# Side-chain changes in a minibinder against SlyA

The starting design was a 79-residue minibinder with three helices, set against the transcriptional regulator SlyA from Bacillota. All structures and binding outcomes described here were computed, not measured.

Target sequence: MYCYHSDSLYHIFGEIIRLHYHRSHNLLDKLGIYPGQPPMLLSLYHKDGQSQKELAEKIKIKPATITVMLGRMEKSELVTRRQDAEDQRISRVYITEKGKRVCEQLKQVFIALNGECFSNFSDDEKESLRKLLMKMRDNLVEASENKLDI

Starting design: DDEEIDDFLDNFDDDGNLDDFDPGEAFFSILGVFAIFEVLDTDEDELSDEEKERLITRELRRANYGIVRYRQIKKARRQ

The predicted pose of the binder on its target:
Amino acid sequence: MYCYHSDSLYHIFGEIIRLHYHRSHNLLDKLGIYPGQPPMLLSLYHKDGQSQKELAEKIKIKPATITVMLGRMEKSELVTRRQDAEDQRISRVYITEKGKRVCEQLKQVFIALNGECFSNFSDDEKESLRKLLMKMRDNLVEASENKLDI
Amino acid sequence: DDEEIDDFLDNFDDDGNLDDFDPGEAFFSILGVFAIFEVLDTDEDELSDEEKERLITRELRRANYGIVRYRQIKKARRQ
């Protein structure tokens, strides 16, 4: 069943994961940003002015944890925090101009990696790959549980 | 059980300084970034703003979960 040949599906899948890992490290390290910050920053890029409580609840982390994370992002000038105009008990988070520029740099990372992975694929090859990867995903979902929202 | 994972997640990023960049954490972060950009680049004809918000929130949650699980495994190996 399992094969150690370099062309086995298991081996190739592992190599892709390791290569993505090394590429991700190189690109994010150049931006000088903490690993957890890019997804949070993009969330605010899409919907600015979210409350700290709202964010903590959406991603299922404690208020103290998000306070530390956002404090670090504020020290890096990626976000600012302000009291809500209508309810001063609410702390709202706003992306800065520097934060928007980091998001544009993240977009360039996304474009570059997508081109590195897929630029020589035809549309038919991409569609075939998508279907096969979704089949694998669906098999793993069925084996585990029906809910993968994590 | 996911309660230990949730407690560990609550202590995420508590050192307050920009420390050494961890490659394993970068892996899960960039996966989240890519998923979020695919959502952001989708036309509003296919995904409304509310649908985009739900999907971005889900991908943010997934990225944080992956980082926390990675940190748990790394901590266990040191002990």

Binder helix 2 laid Val33, Phe34, Ile36 and Phe37 across a nonpolar target surface that included Pro39, Leu42 and Phe110. Helix 3 ran past the target's His46, Lys58 and Ile59, while helix 1 met the target loop carrying Ile61 and Lys62. Each mutant altered the binder and was compared with the incumbent, the best design up to that point.

## 1. F12V

Binder Phe12, in a loop, only grazed target Thr65. The mutant was predicted to bind more tightly and became the incumbent. Val12 made a backbone hydrogen bond to target Lys62, and helix 1 gained contact with target Lys60, although two salt bridges disappeared. The smaller side chain may have let the loop settle differently.

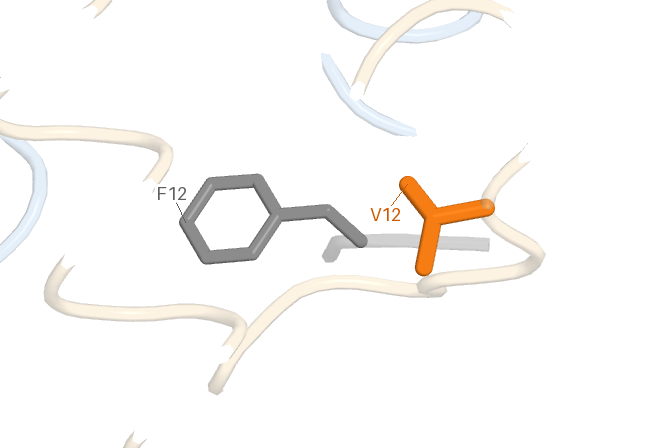
F12V, with the old binder overlaid on the new pose, the old side chain gray and the new orange; target residues, blue elsewhere, are too distant to appear. Each close-up shows one of several predicted models, with close polar atoms joined by dashes; the text counts only contacts that most of the models share.

## 2. I67D

Ile67, in binder helix 3, lightly brushed target Gly36. Computed binding went down, and isoleucine stayed. No reliable pose emerged, so contacts could not explain the loss.

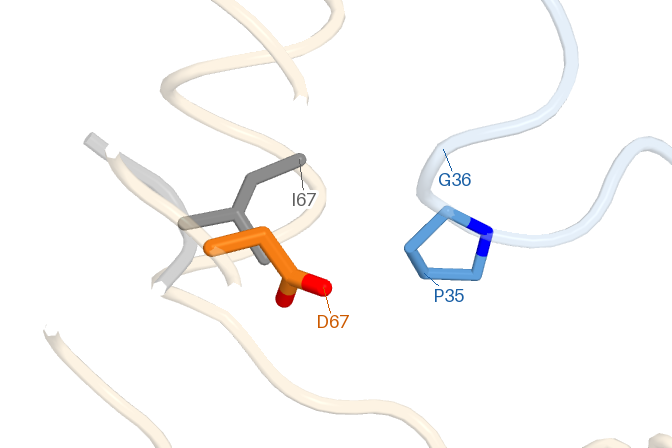
I67D near target Pro35 and Gly36.

## 3. D41M

Asp41, in binder helix 2, formed a salt bridge with target Lys107. The change brought a predicted gain and was kept. Met41 rested against target Phe110 and Ile111, suggesting that extending the nonpolar interface was worth more than the charge pair.

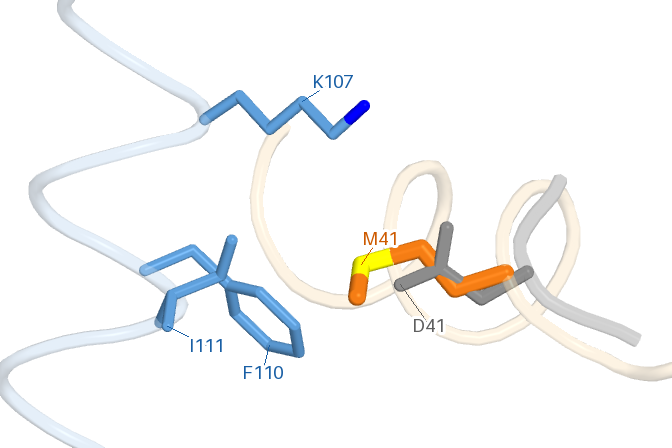
D41M with target Lys107, Phe110 and Ile111.

## 4. E25I+L60K

Binder Glu25, in helix 2, touched target Pro35; Leu60, in helix 3, sat among target Pro39, Ser43, Lys58 and Ile59. The pair was predicted to bind far more weakly and was dropped. The mutant could not be placed with confidence. Putting a charge beside proline and isoleucine was plausibly costly, but neither change was tested alone.

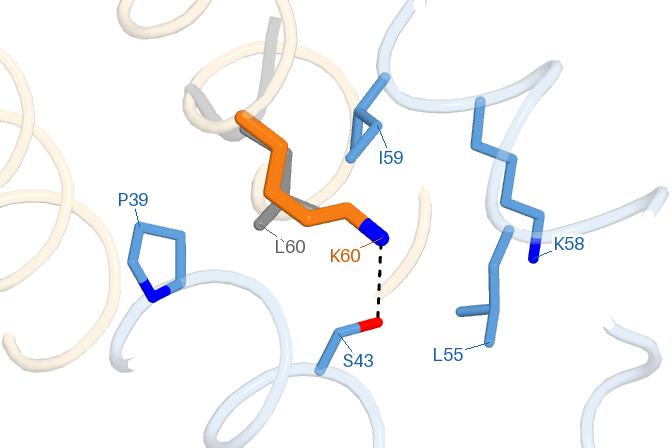
L60K among target Pro39, Ser43, Lys58 and Ile59.

## 5. R61Q

Arg61, in binder helix 3, hydrogen-bonded to the backbone of target Glu57 and Lys58 and lay along Lys58 through Lys60. Glutamine gave a predicted loss and was rejected. It touched only target Ile59. Arginine's reach and hydrogen bonds apparently outweighed any repulsion from target Lys60.

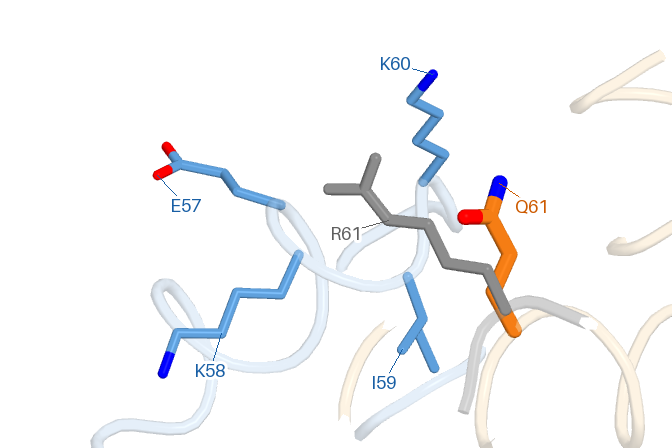
R61Q beside target Glu57 through Lys60.

## 6. D6N

Asp6, in binder helix 1, leaned on target Lys60. Computed binding was essentially unchanged, and the incumbent stood. Asn6 kept that contact, so the negative charge seemed dispensable.

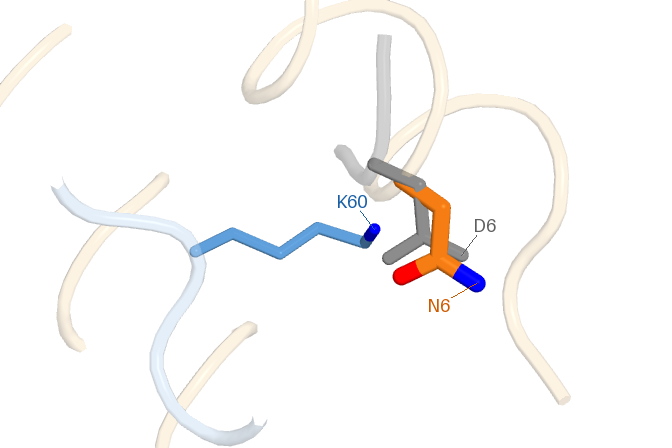
D6N next to target Lys60.

## 7. F21D

The binder's loop residue Phe21 contacted target Leu28, Asp29, Ile33, Tyr34 and Pro35. The mutant was predicted to bind about as well and was not adopted. Asp21 merely skimmed Pro35, but binder Asp15 gained hydrogen bonds to target Lys62 and Thr65, which may have offset the lost packing.

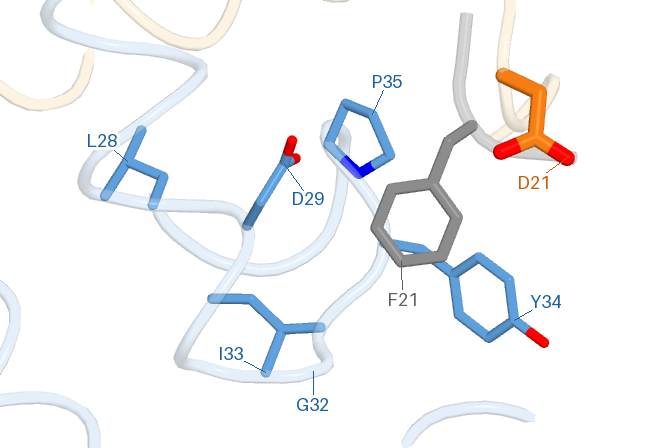
F21D with target Leu28, Asp29, Ile33, Tyr34 and Pro35.

## 8. R61N

Binder Arg61, with its hydrogen bonds to the target backbone, was this time replaced by asparagine. Computed binding fell, so arginine remained. The pose shifted, and Asn61 reached only target Ile59. Like glutamine, this shorter amide seemed unable to stand in for arginine's long chain and hydrogen-bonding tip.

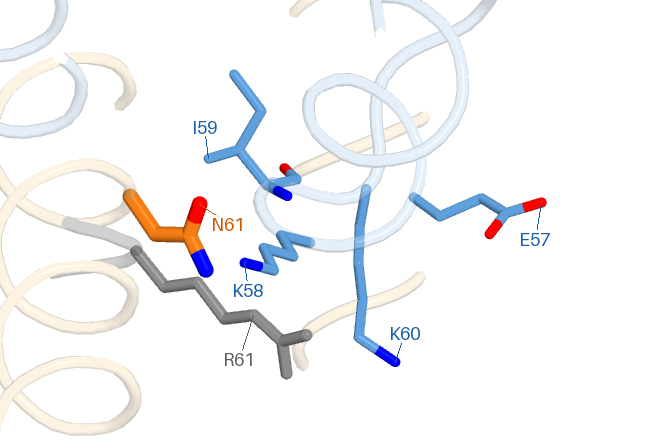
R61N alongside target Glu57 through Lys60.

## 9. F37I

Phe37, in binder helix 2, nestled among target Leu42, Leu106, Lys107 and Phe110. A predicted gain made this mutant the incumbent. Ile37 touched the same residues, so its partners alone did not explain the result. A compact aliphatic side chain may have fitted the space better than a ring.

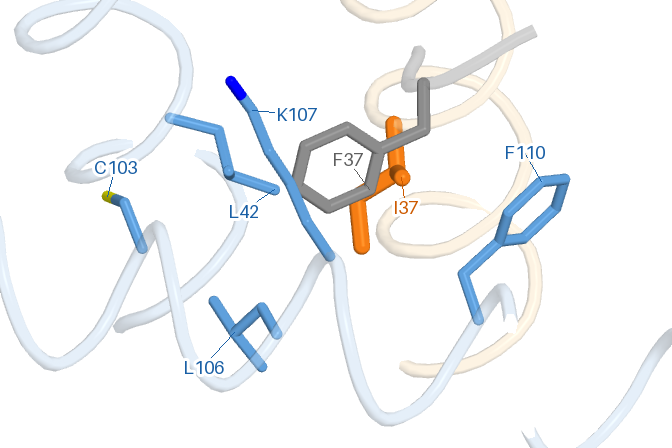
F37I amid target Leu42, Leu106, Lys107 and Phe110.

## 10. D19P+K52L

Binder Asp19, in a loop, formed a salt bridge with target Arg72, and Lys52, in helix 3, lay against target His46. The predicted loss was large, and both changes were discarded. Leu52 still met His46, but Pro19 had no lasting target contact. The pose moved, and helix 1 lost contacts with target Lys60. Removing the charge pair or stiffening the loop could have contributed.

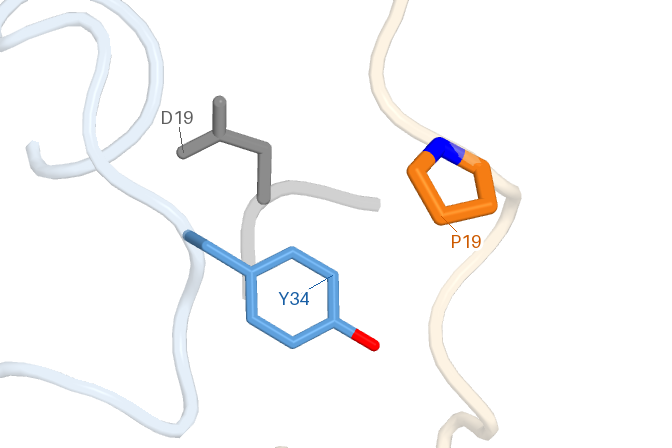
D19P near target Tyr34, with the old binder overlaid on the new pose.

## 11. L40R+L60Y

Binder Leu40, in helix 2, touched target Leu42 and His46, while binder Leu60 touched target Pro39, Lys58 and Ile59. The mutant was predicted to bind more weakly, and both leucines stayed. In a shifted pose, Arg40 hydrogen-bonded to His46 but left Leu42, and Tyr60 hydrogen-bonded to the backbone of target Ser43. The new bonds perhaps failed to repay the cost of accommodating larger, more polar groups, though neither change could be blamed individually.

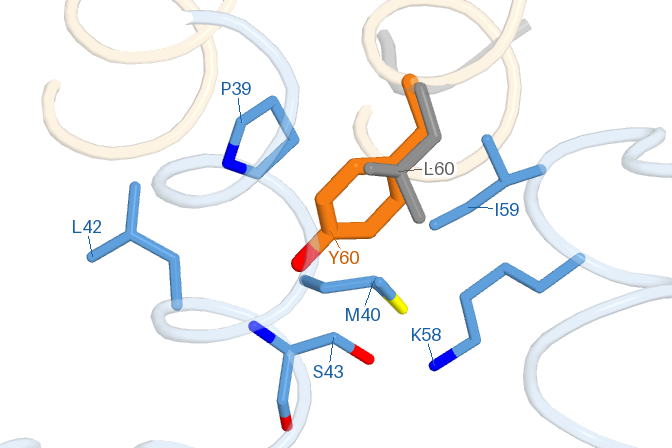
L60Y with target Pro39, Ser43, Lys58 and Ile59.

## 12. P23S

Pro23, early in binder helix 2, made a backbone hydrogen bond to target Tyr21. Predicted binding held steady, and proline was retained. Ser23 preserved the bond and also lay against Tyr21, consistent with an interaction that depended little on the side chain.

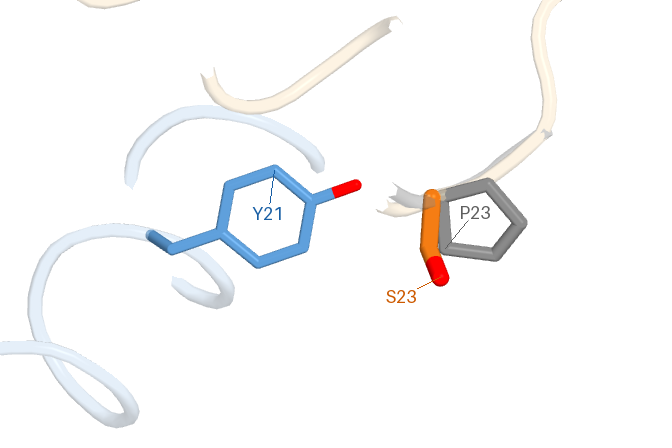
P23S beside target Tyr21.

## 13. D19P

Binder Asp19, the partner of target Arg72, was now changed alone. Computed binding went down, leaving the incumbent in place. Pro19 again found no stable partner, and the pose shifted, suggesting that the salt bridge or the loop's flexibility mattered. The larger loss in mutant 10 implied that K52L had added harm in that combination.

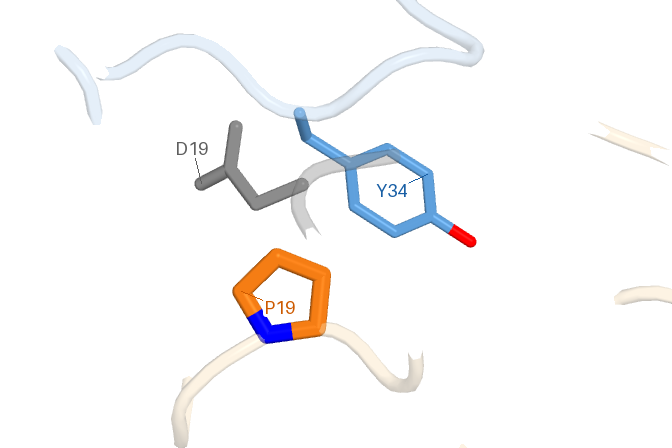
D19P and target Tyr34, with the old binder superimposed on the new pose.

## 14. T57Y

Thr57, in binder helix 3, contacted target Lys58. There was no clear predicted gain or loss, and the change was set aside. Tyr57 kept that contact and hydrogen-bonded to target Gln50. Losses elsewhere, including binder Arg61's bond to target Glu57, may have cancelled any benefit.

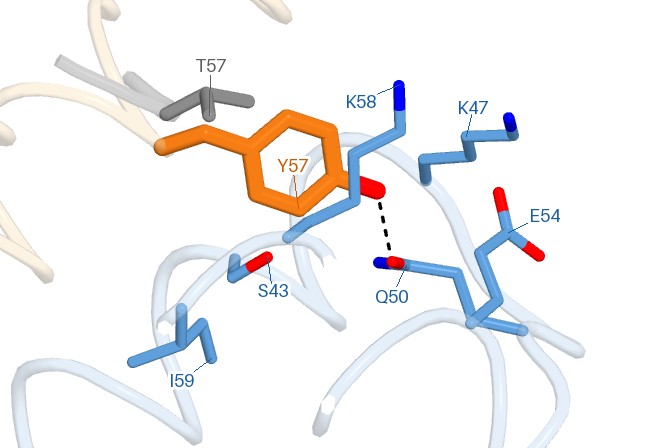
T57Y with target Lys47, Gln50, Glu54 and Lys58.

## 15. E53D+N64R

In binder helix 3, Glu53 paired with target Lys58, and Asn64 touched target Ile59 and hydrogen-bonded to the backbone of Ile59 and Lys60. The mutant was predicted to bind more tightly, and both changes were carried forward. Asp53 formed salt bridges with both target Lys47 and Lys58, while Arg64 stretched along target Ile59 and Ile61. Better charge pairing, broader packing or both could have been responsible.

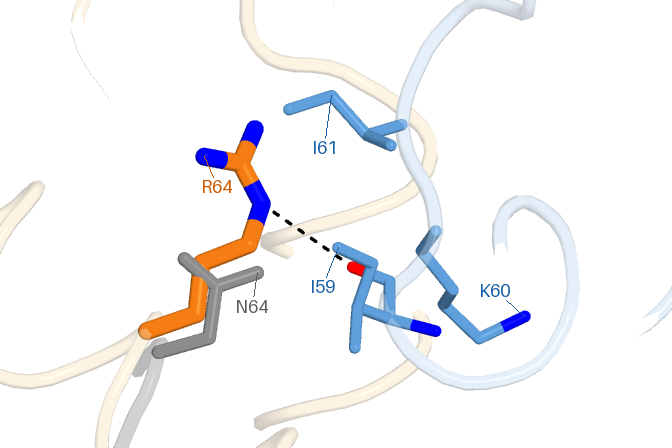
N64R against target Ile59, Lys60 and Ile61.

## 16. D14E+L60M

The binder's loop residue Asp14 scarcely reached target Lys62, and its Leu60 sat against target Pro39 and Ile59. Computed binding went up, and the mutant became the incumbent. Glu14 made no persistent contact, whereas Met60 kept leucine's partners and added target Met40 and Ser43. Flexible, nonpolar methionine was the likelier contributor, although the changes were never separated.

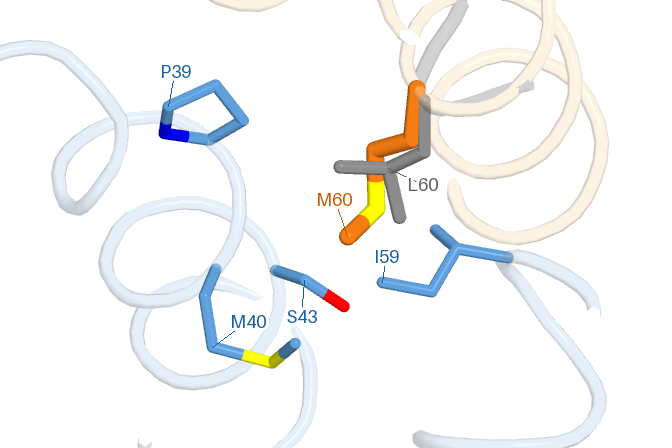
L60M among target Pro39, Met40, Ser43 and Ile59.

## The resulting design

Mutant 16 was the best overall and was predicted to bind far more tightly than the start, with a confidently modelled interface. It carried F12V+D14E+F37I+D41M+E53D+L60M+N64R.

Final design: DDEEIDDFLDNVDEDGNLDDFDPGEAFFSILGVFAIIEVLMTDEDELSDEEKDRLITREMRRARYGIVRYRQIKKARRQ

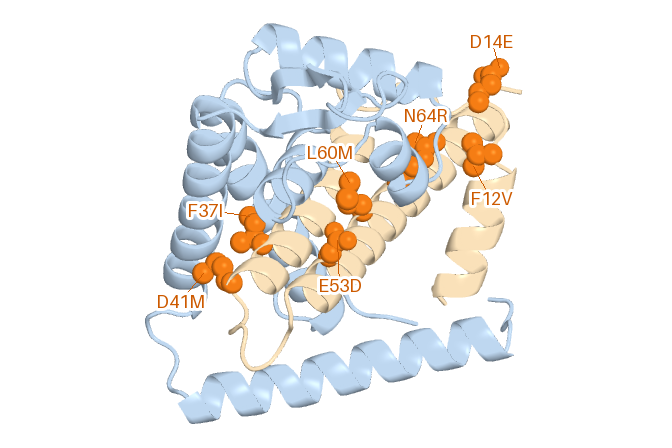
The final complex, with the target pale blue, the binder pale orange and side chains that differ from the start as orange spheres.

## What SlyA wanted from a binder

The predictions favored a nonpolar face on binder helix 2, built from Val33, Phe34, Ile36, Ile37, Leu40 and Met41 and covering the target from Pro39 and Leu42 to Phe110 and Ile111. Isoleucine was preferred to phenylalanine at binder position 37, and methionine to aspartate at 41.

On binder helix 3, they favored arginine at 61 to reach the target backbone. Methionine at 60, aspartate at 53 facing the target's lysines, and arginine at 64 were supported only through paired changes. In the binder's loop, they favored valine over phenylalanine at 12, and aspartate at 19 opposite target Arg72.

The predictions argued against proline at binder position 19, shorter amides at 61 and aspartate at 67. Less certainly, they disfavored lysine or tyrosine at 60, arginine at 40, isoleucine at 25 and leucine at 52, each seen only in a pair. The changes tried at 6, 21, 23 and 57 made little computed difference.